Reshaping a minibinder against an RNase H domain protein

The surface our binder covers is a patch of strands and loops with helix at its margin, hydrophobic in the middle and more polar around the rim. It belongs to an RNase H type-1 domain-containing protein from Falseniella ignava, and the binder is a 93-residue minibinder. Every structure and effect here comes from computation, with nothing measured by experiment.

Here is the target, possibly one domain of the full protein: MIQIYTDAAYHPVQKTAGIGIVIDGAQRYQYQYYLTDVDDNHQTEFAAAIIAMHHLKGIASPIELIQYQSDSQIVIDSIHKRYAKKERYERLLENLLRYIDAYSLFFAKWVSERDNRYADQLARQALHQAKEAIPIDQLCLRFDCDQN

And here is the starting design: QELDEERLLAYLRASKAYIQAFLNGKEDDEDFEERMREAIRAAAYLLRRARRSDSEEGRLKRRIFIQLYAFLRSERAEREEKRERKRKEREQQ

Folding the sequences together gives this model.
């Protein structure tokens, strides 16, 4: 079983976000990213999930049980329903689901901020360090997330 | 062997929405407990059958069923802990 935790630390004035990711299985992997030109906090939470799933391709086989965890209710609900109300999240969800559908045993679970604290710490550190910025409109170029 | 996989996938597909709703805290009912018990029994059954094979396919199936069995037991136990905590909190009010 592989457990994934993601979080985003959004700066509403600067329109930037830090991304924190933990992938925990036979080994523990941690990732941090810094995004710019973001529109809102929900967009950054979808981006965190997409980036995590990109890294997972090099870690997990399609038959491994994956538990994805986030404190973003909109991301968890959108995965569950396979639908997002707002058009701006629809494309992000499509890309996320394309990754998810590669796994036979994928489960998404909402967790409290307390239970997501390490991913939150990574995200806040990334926001503070503000290094190697990735504009949000280059997300799929950088992480190959619209590739089929 | 394919029939067993098809039965597991069909069972998981039918149960997935209820498991996701429980994991999201949206659906907490007696139907979930029954489905969890049935899923645990199915995984244990498929695991016992897979143990009799030394093939690469048999080893792969054992990995899948061990993970599913452990996951379902863990989620059921976590749900029981959460219910007990809420019950104690209500008694303190």
């Amino acid at each position: 079983m592989i457990q994934i935790y993601t979080d985003a630390a959004y700066h509403p004035v600067q329109k930037t976000a830090g991304i924190g990711i933990v992938i925990d299985g036979a080994q523990r992997y941690q990732y941090q990213y810094y995004l710019t030109d973001v529109d809102d906090n929900h967009q950054t939470e979808f981006a965190a999930a997409i980036i995590a799933m990109h890294h997972l391709k090099g870690i997990a086989s399609p038959i491994e049980l994956i538990q994805y965890q986030s404190d973003s209710q909109i991301v968890i609900d959108s995965i569950h329903k396979r639908y997002a109300k707002k058009e701006r999240y629809e494309r992000l969800l499509e890309n996320l689901l394309r990754y998810i559908d590669a796994y036979s045993l994928f489960f998404a679970k909402w967790v409290s901020e307390r239970d997501n604290r390490y991913a939150d710490q990574l995200a806040r550190q990334a926001l503070h360090q503000a290094k190697e910025a990735i504009p949000i409109d280059q997300l799929c170029l950088r992480f190959d997330c619209d590739q089929n | 062997q394919e029939l067993d996989e098809e039965r597991l996938l069909a069972y998981l597909r039918a149960s997935k929405a209820y498991i996701q709703a429980f994991l999201n805290g949206k659906e907490d009912d007696e139907d979930f407990e029954e489905r969890m018990r049935e899923a645990i029994r199915a995984a244990a059954y498929l695991l016992r059958r897979a143990r009799r094979s030394d093939s690469e396919e048999g080893r792969l199936k054992r990995r899948i069923f061990i993970q599913l069995y452990a996951f379902l037991r863990s989620e059921r136990a976590e749900r029981e802990e959460k219910r007990e905590r809420k019950r104690k909190e209500r008694e303190q009010q």

The binder lays its first and third helices across the target's Ile63, Leu65, Leu105 and Phe107, with His80 and Lys109 nearby. Every swap is in the binder, and each mutant is built on the running best and compared with it.

If Ala17Leu goes ahead, the running best is predicted to be roughly matched as a binder. Neither side chain at this first-helix position keeps steady contact with the target, so the extra bulk seems to have nothing to grip. Elsewhere, the binder's Gln67 loses its hydrogen bond to the backbone of target Met1. We keep alanine.

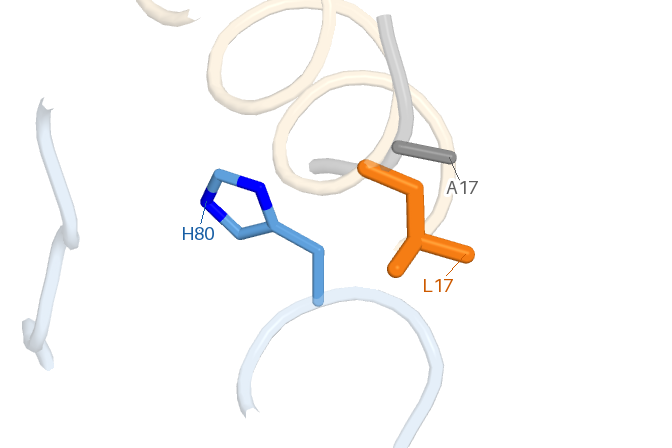
Ala17Leu is shown with target His80, with the old side chain in gray, the new one in orange and target residues in blue. Each close-up shows one of several predicted models, with close polar atoms joined by dashes; the text follows the consensus of the predictions, so the two can differ.

For Asn24Ser + Lys26His + Glu75Tyr, the predicted effect on binding is unfavorable. Asn24 only grazes the target, and Lys26, in a loop, has no lasting contact. But Glu75, on the third helix, forms a salt bridge with target Lys109 and a hydrogen bond to target Gln67. Tyrosine lacks that charge, a plausible cost, though the mutant has no reliable pose to check. We leave it behind.

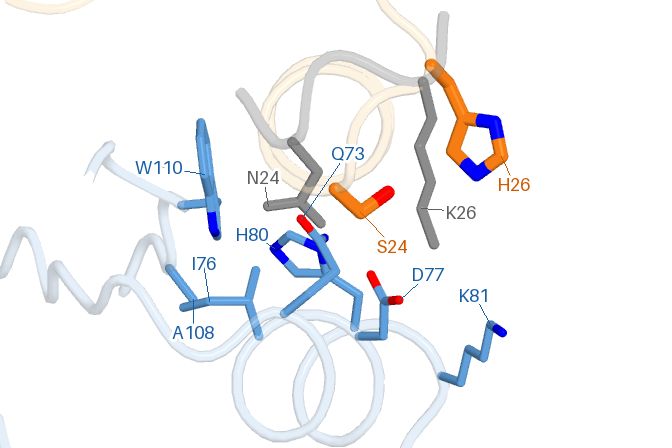
Asn24Ser and Lys26His are shown with target residues including Gln73, Asp77 and His80.

Modeling suggests that, upon Leu12Met, the binder keeps about the same affinity. Leucine on the first helix rests against target Leu105, which the more flexible methionine only brushes, and the bond from binder Gln67 to target Met1 again drops out. Neither loss seems to matter much, and leucine stays.

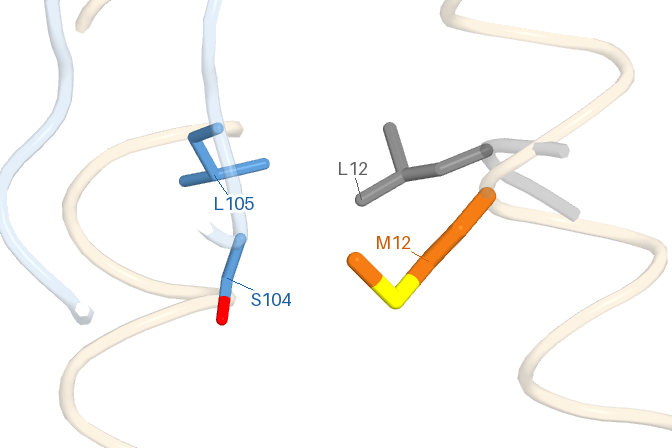
Leu12Met is shown with target Ser104 and Leu105.

With Gln20Val + Asn24Thr + Gln67Trp introduced, the predicted affinity falls. Gln20, on the first helix, lies against target His80 and Phe107, while binder Gln67, on the third, hydrogen-bonds to the backbone of target Met1 and Leu65. Valine has less reach, and tryptophan may be too bulky so close to a backbone. With the placement uncertain we cannot apportion blame, and all three are dropped.

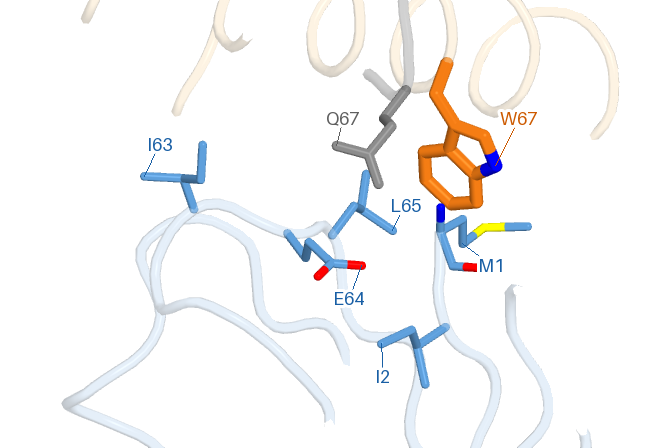
Gln67Trp, laid onto the earlier design's pose, is shown with target Met1, Ile63, Glu64 and Leu65.

Relative to the running best, Glu75Asn is predicted to weaken the association. This time position 75 changes alone. Asparagine is shorter and neutral, so it cannot form the salt bridge with target Lys109 and may not reach target Gln67. No dependable pose emerges, but both replacements here suggest that the long acidic side chain matters, and we keep it.

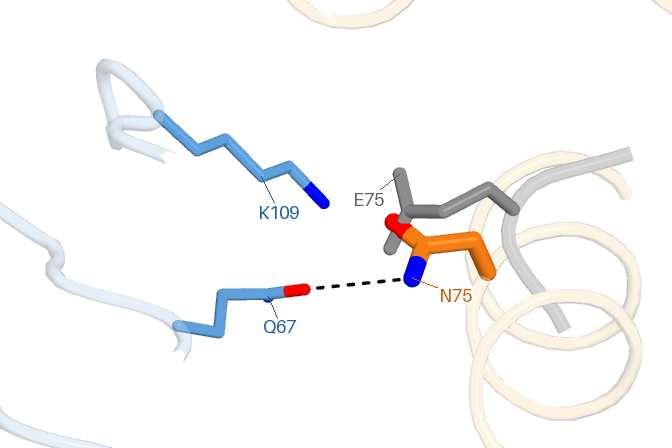
Glu75Asn is shown with target Gln67 and Lys109.

If Lys16Ala + Gln67Glu is tested, it should come out ahead of the running best. Lys16, on the first helix, hardly meets target Phe106, whereas alanine nestles against target Leu105 and Phe107. A small side chain may let the helix sit closer, and indeed binder Arg13 now touches target Ser104. Glu67 keeps the hydrogen bond to target Met1, loses the one to Leu65, and packs against both. The credit cannot be split, and the pair becomes our running best.

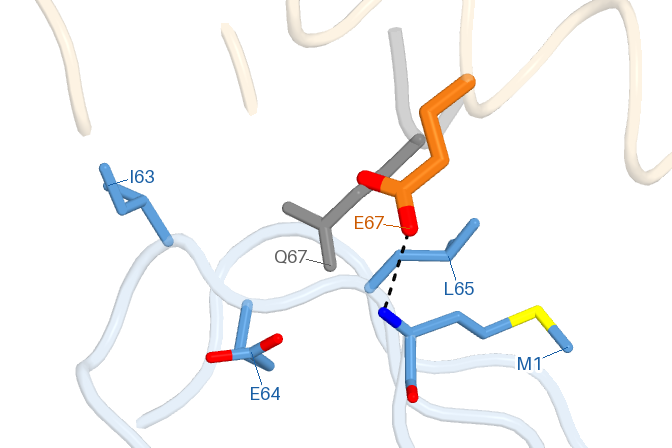
Gln67Glu is shown with target Met1, Ile63, Glu64 and Leu65.

If Leu12Ser + Leu68Gly + Phe71Ser goes ahead, the running best is expected to remain the better binder by far. Leu12 now rests on target Ile63. On the third helix, Leu68 covers target Phe107, and Phe71 spans target Met1, Leu65, Gln67 and Phe107. Serine and glycine probably leave this hydrophobic center uncovered, and glycine can also loosen a helix. The mutant finds no clear placement and is discarded.

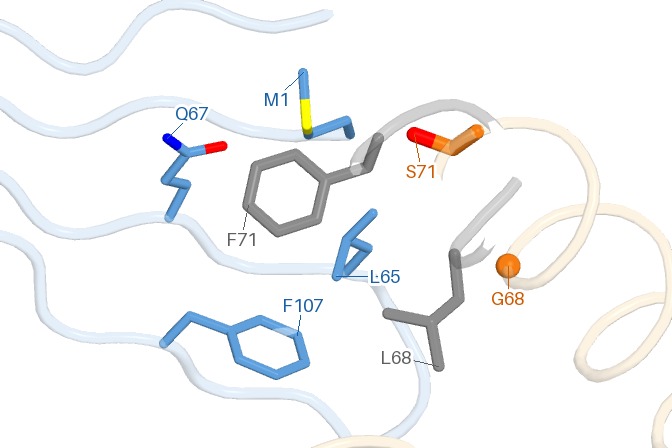
Phe71Ser and Leu68Gly are shown with target Met1, Leu65, Gln67 and Phe107.

For Arg13Val + Ile64Lys + Glu78Arg, the computed effect is strongly unfavorable. Valine cannot make the hydrogen bond that Arg13 gives to the backbone of target Asp101. On the third helix, lysine brings a charge near target Ile63 and Leu105, and arginine turns the salt bridge with target Lys109 into a likely repulsion. Any of these could contribute, and there is no trustworthy pose to settle it. None is kept.

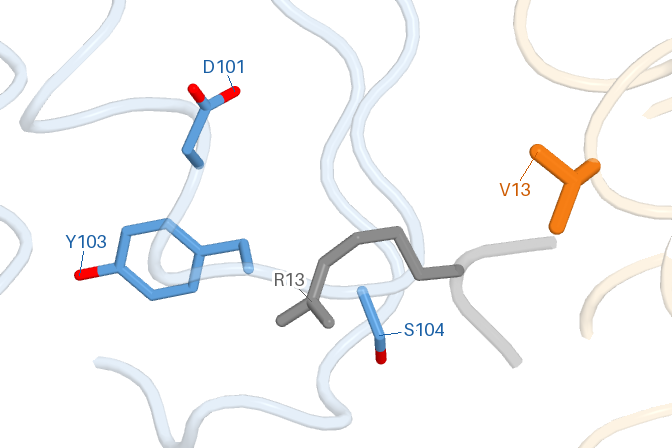
Arg13Val, laid onto the earlier design's pose, is shown with target Asp101, Tyr103 and Ser104.

Modeling suggests that, upon Leu9Glu + Arg13Lys + Arg79Tyr, the binder loses affinity. Leu9, early in the first helix, sits on target Pro62 and Ile63, while glutamate merely skims Ile63 and Ser104. Lys13 preserves the arginine's contacts, and Tyr79 removes a positive charge near target Lys109 without making contact itself. The lost packing at position 9 is the likeliest cause, although binder Glu67 also slips off target Leu65. The running best stands.

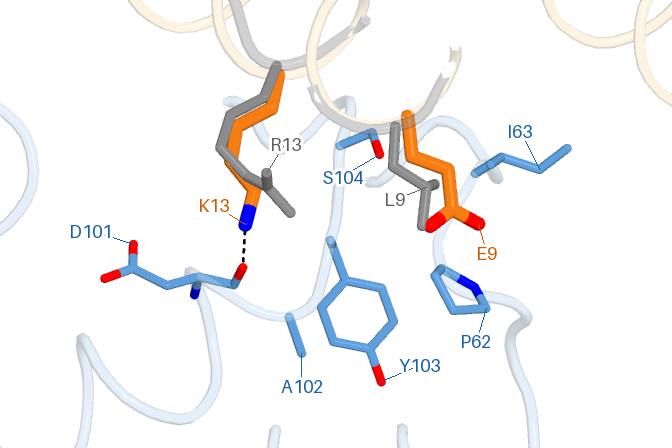
Arg13Lys and Leu9Glu are shown with target Pro62, Ile63, Asp101 and Ser104.

With Leu9Gln + Leu12Phe + Lys26Pro introduced, the modeled affinity drops. Gln9 still covers target Pro62 and Ile63 and adds a backbone hydrogen bond to Ser104, and Phe12 reaches target Leu105 as well as Ile63. Against that, Pro26 loses a faint touch on target Gln73, and binder Ile19 leaves target Phe107. These mixed changes give no clear explanation, and we do not adopt the mutant.

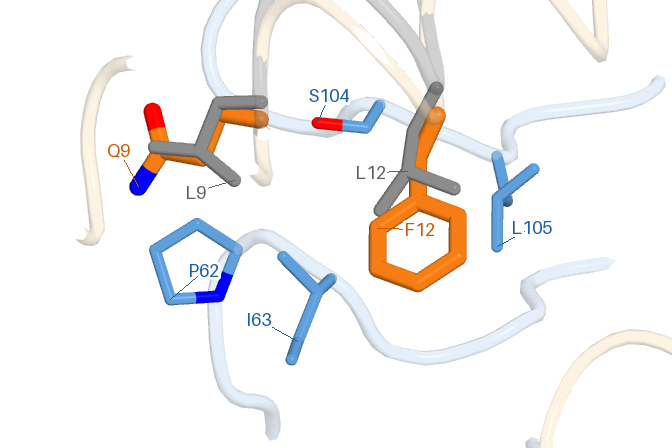
Leu9Gln and Leu12Phe are shown with target Pro62, Ile63, Ser104 and Leu105.

Relative to the running best, Ile19Val + Glu78Gln is predicted to weaken the association greatly. Both swaps look conservative, but valine trims a first-helix side chain resting on target Phe107, and glutamine removes a charge paired with target Lys109. Either or both could matter, and the pose is too uncertain to say. Ile19 and Glu78 stay.

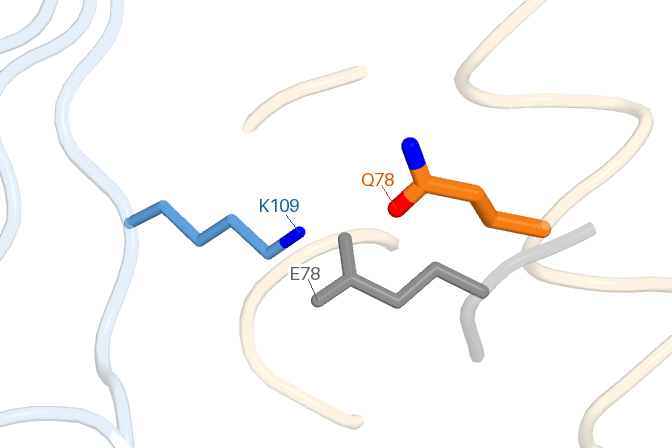
Glu78Gln is shown with target Lys109.

If Leu12Asn + Arg13Lys + Ile66Lys is tested, it should come out far ahead of the running best. Asn12 trades target Ile63 for Ser104 and Leu105. Lys13 keeps the hydrogen bond to the backbone of target Asp101, now packs against that residue too, and adds a backbone-to-backbone bond with Ser104, which binder Leu9 also reaches. Position 66, on the third helix, stays out of contact, and binder Glu67 loses its packing.

The first helix seems to fit this target loop more snugly. Arg13Lys also appeared in a losing mutant, so we credit the combination, and carry all three forward.

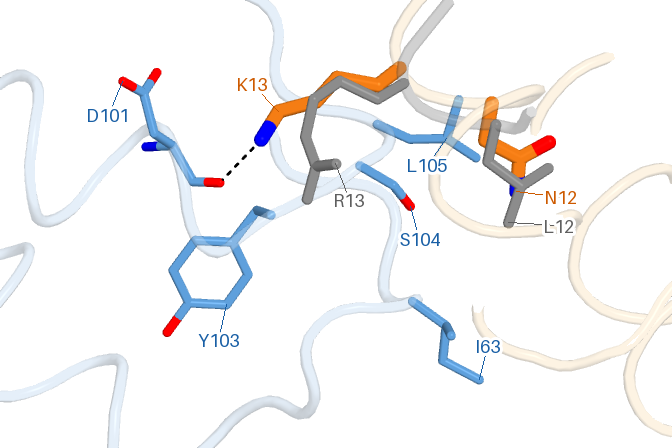
Arg13Lys and Leu12Asn are shown with target Asp101, Ser104 and Leu105.

If Leu9Lys goes ahead, the running best is predicted to stay much the stronger binder. Lysine keeps target Pro62 and finds Ala102, but gives up Ile63 and Ser104. Despite some new contacts elsewhere, binder Gln20 loses its hydrogen bonds to target His80 and the backbone of Ala108. Every polar replacement at position 9 has been part of a setback, and this one acts alone, suggesting that a hydrophobic side chain seats the helix. Leucine stays.

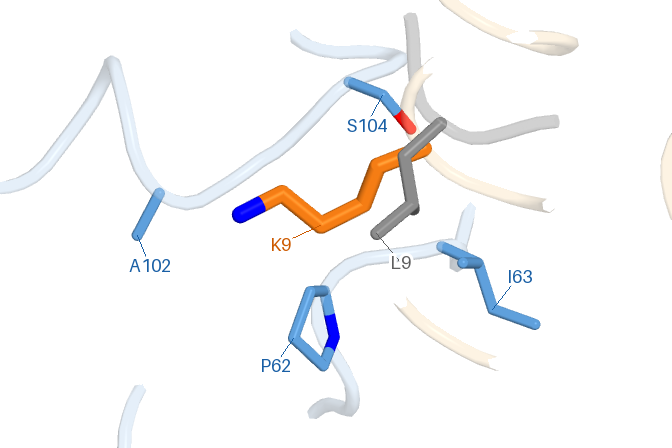
Leu9Lys is shown with target Pro62, Ile63, Ala102 and Ser104.

For Asn24Ser alone, the prediction is strongly unfavorable. In the current running best, Asn24, late in the first helix, both touches and hydrogen-bonds to target His80. Serine keeps the touch but loses the bond, probably because it is too short. Contacts also shuffle along the third helix, where binder Glu75 loses its bond to target Gln67. We keep asparagine.

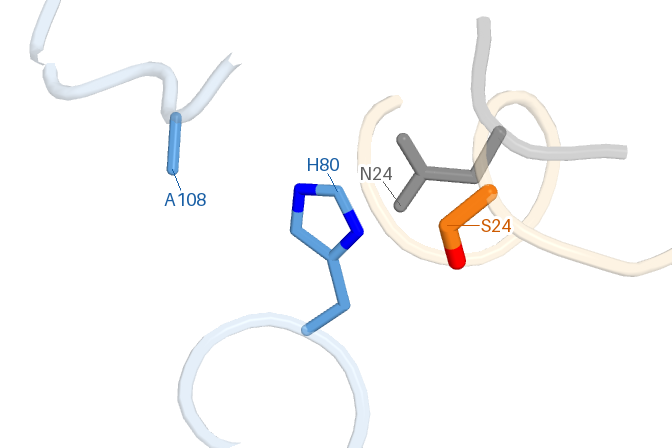
Asn24Ser is shown with target His80 and Ala108.

Modeling suggests that, upon Asn24Leu, the binder loses a great deal of affinity. Leucine is close to asparagine in size, but its side chain cannot hydrogen-bond to target His80. The mutant has no convincing pose, yet taken with serine it suggests that this spot needs both reach and polarity. Asparagine remains.

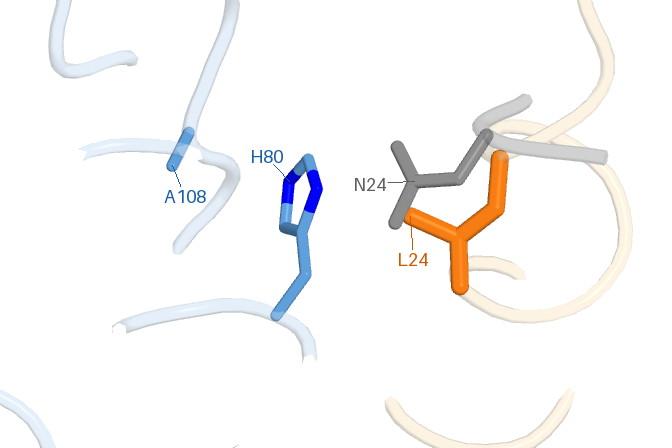
Asn24Leu is shown with target His80 and Ala108.

With Glu57Leu introduced, the predicted affinity rises. Neither side chain at this third-helix position makes steady contact with the target, so the contacts do not explain the gain. An effect on the binder's own helix or overall charge is only a guess. We keep the swap.

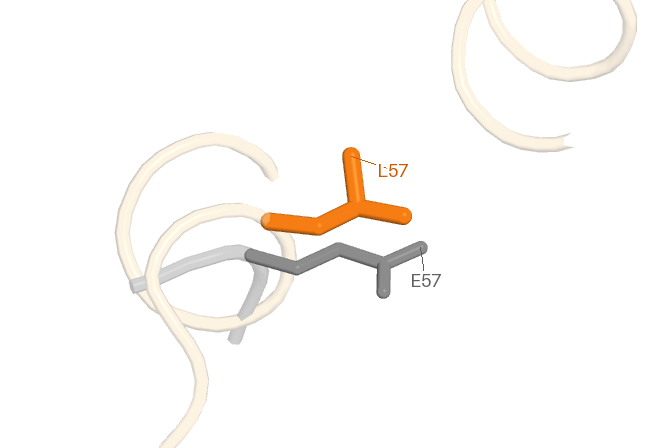
Glu57Leu is shown with no target residue close enough to be drawn.

That makes the overall best the starting design with Leu12Asn + Arg13Lys + Lys16Ala + Glu57Leu + Ile66Lys + Gln67Glu. It is predicted to bind far better than the start, through a confidently modeled interface.

Here is its sequence: QELDEERLLAYNKASAAYIQAFLNGKEDDEDFEERMREAIRAAAYLLRRARRSDSELGRLKRRIFKELYAFLRSERAEREEKRERKRKEREQQ

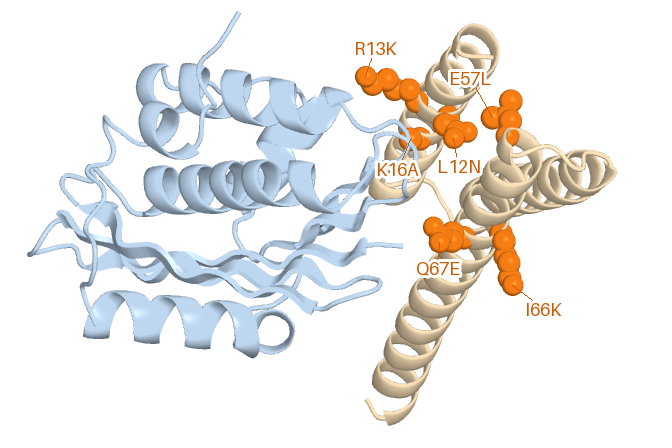
The whole final complex is shown with the target in pale blue, the binder in pale orange and side chains that differ from the start as orange spheres.

So what does this target want? The predictions favor hydrophobic cover in the middle. The binder's Ala16, Ile19, Leu68 and Phe71 gather around target Phe107, while its Leu8, Leu9, Leu60 and Ile64 cover target Ile63. Position 16 seems to suit a small side chain, though that was never tested alone.

Around the rim, they favor well-placed polar groups. The binder's Asn12 and Lys13 fit the target loop around Ser104, its Gln20 and Asn24 hydrogen-bond to target His80, and its Glu67 bonds to the backbone of target Met1. Its Glu75 and Glu78 supply the negative charge that target Lys109 appears to need.

The single swaps argue most clearly against lysine at position 9, a shorter or nonpolar residue at 24, and a short, neutral one at 75. With less certainty, the combined swaps suggest that we avoid shrinking positions 19, 68 and 71, or giving up the acid at 78.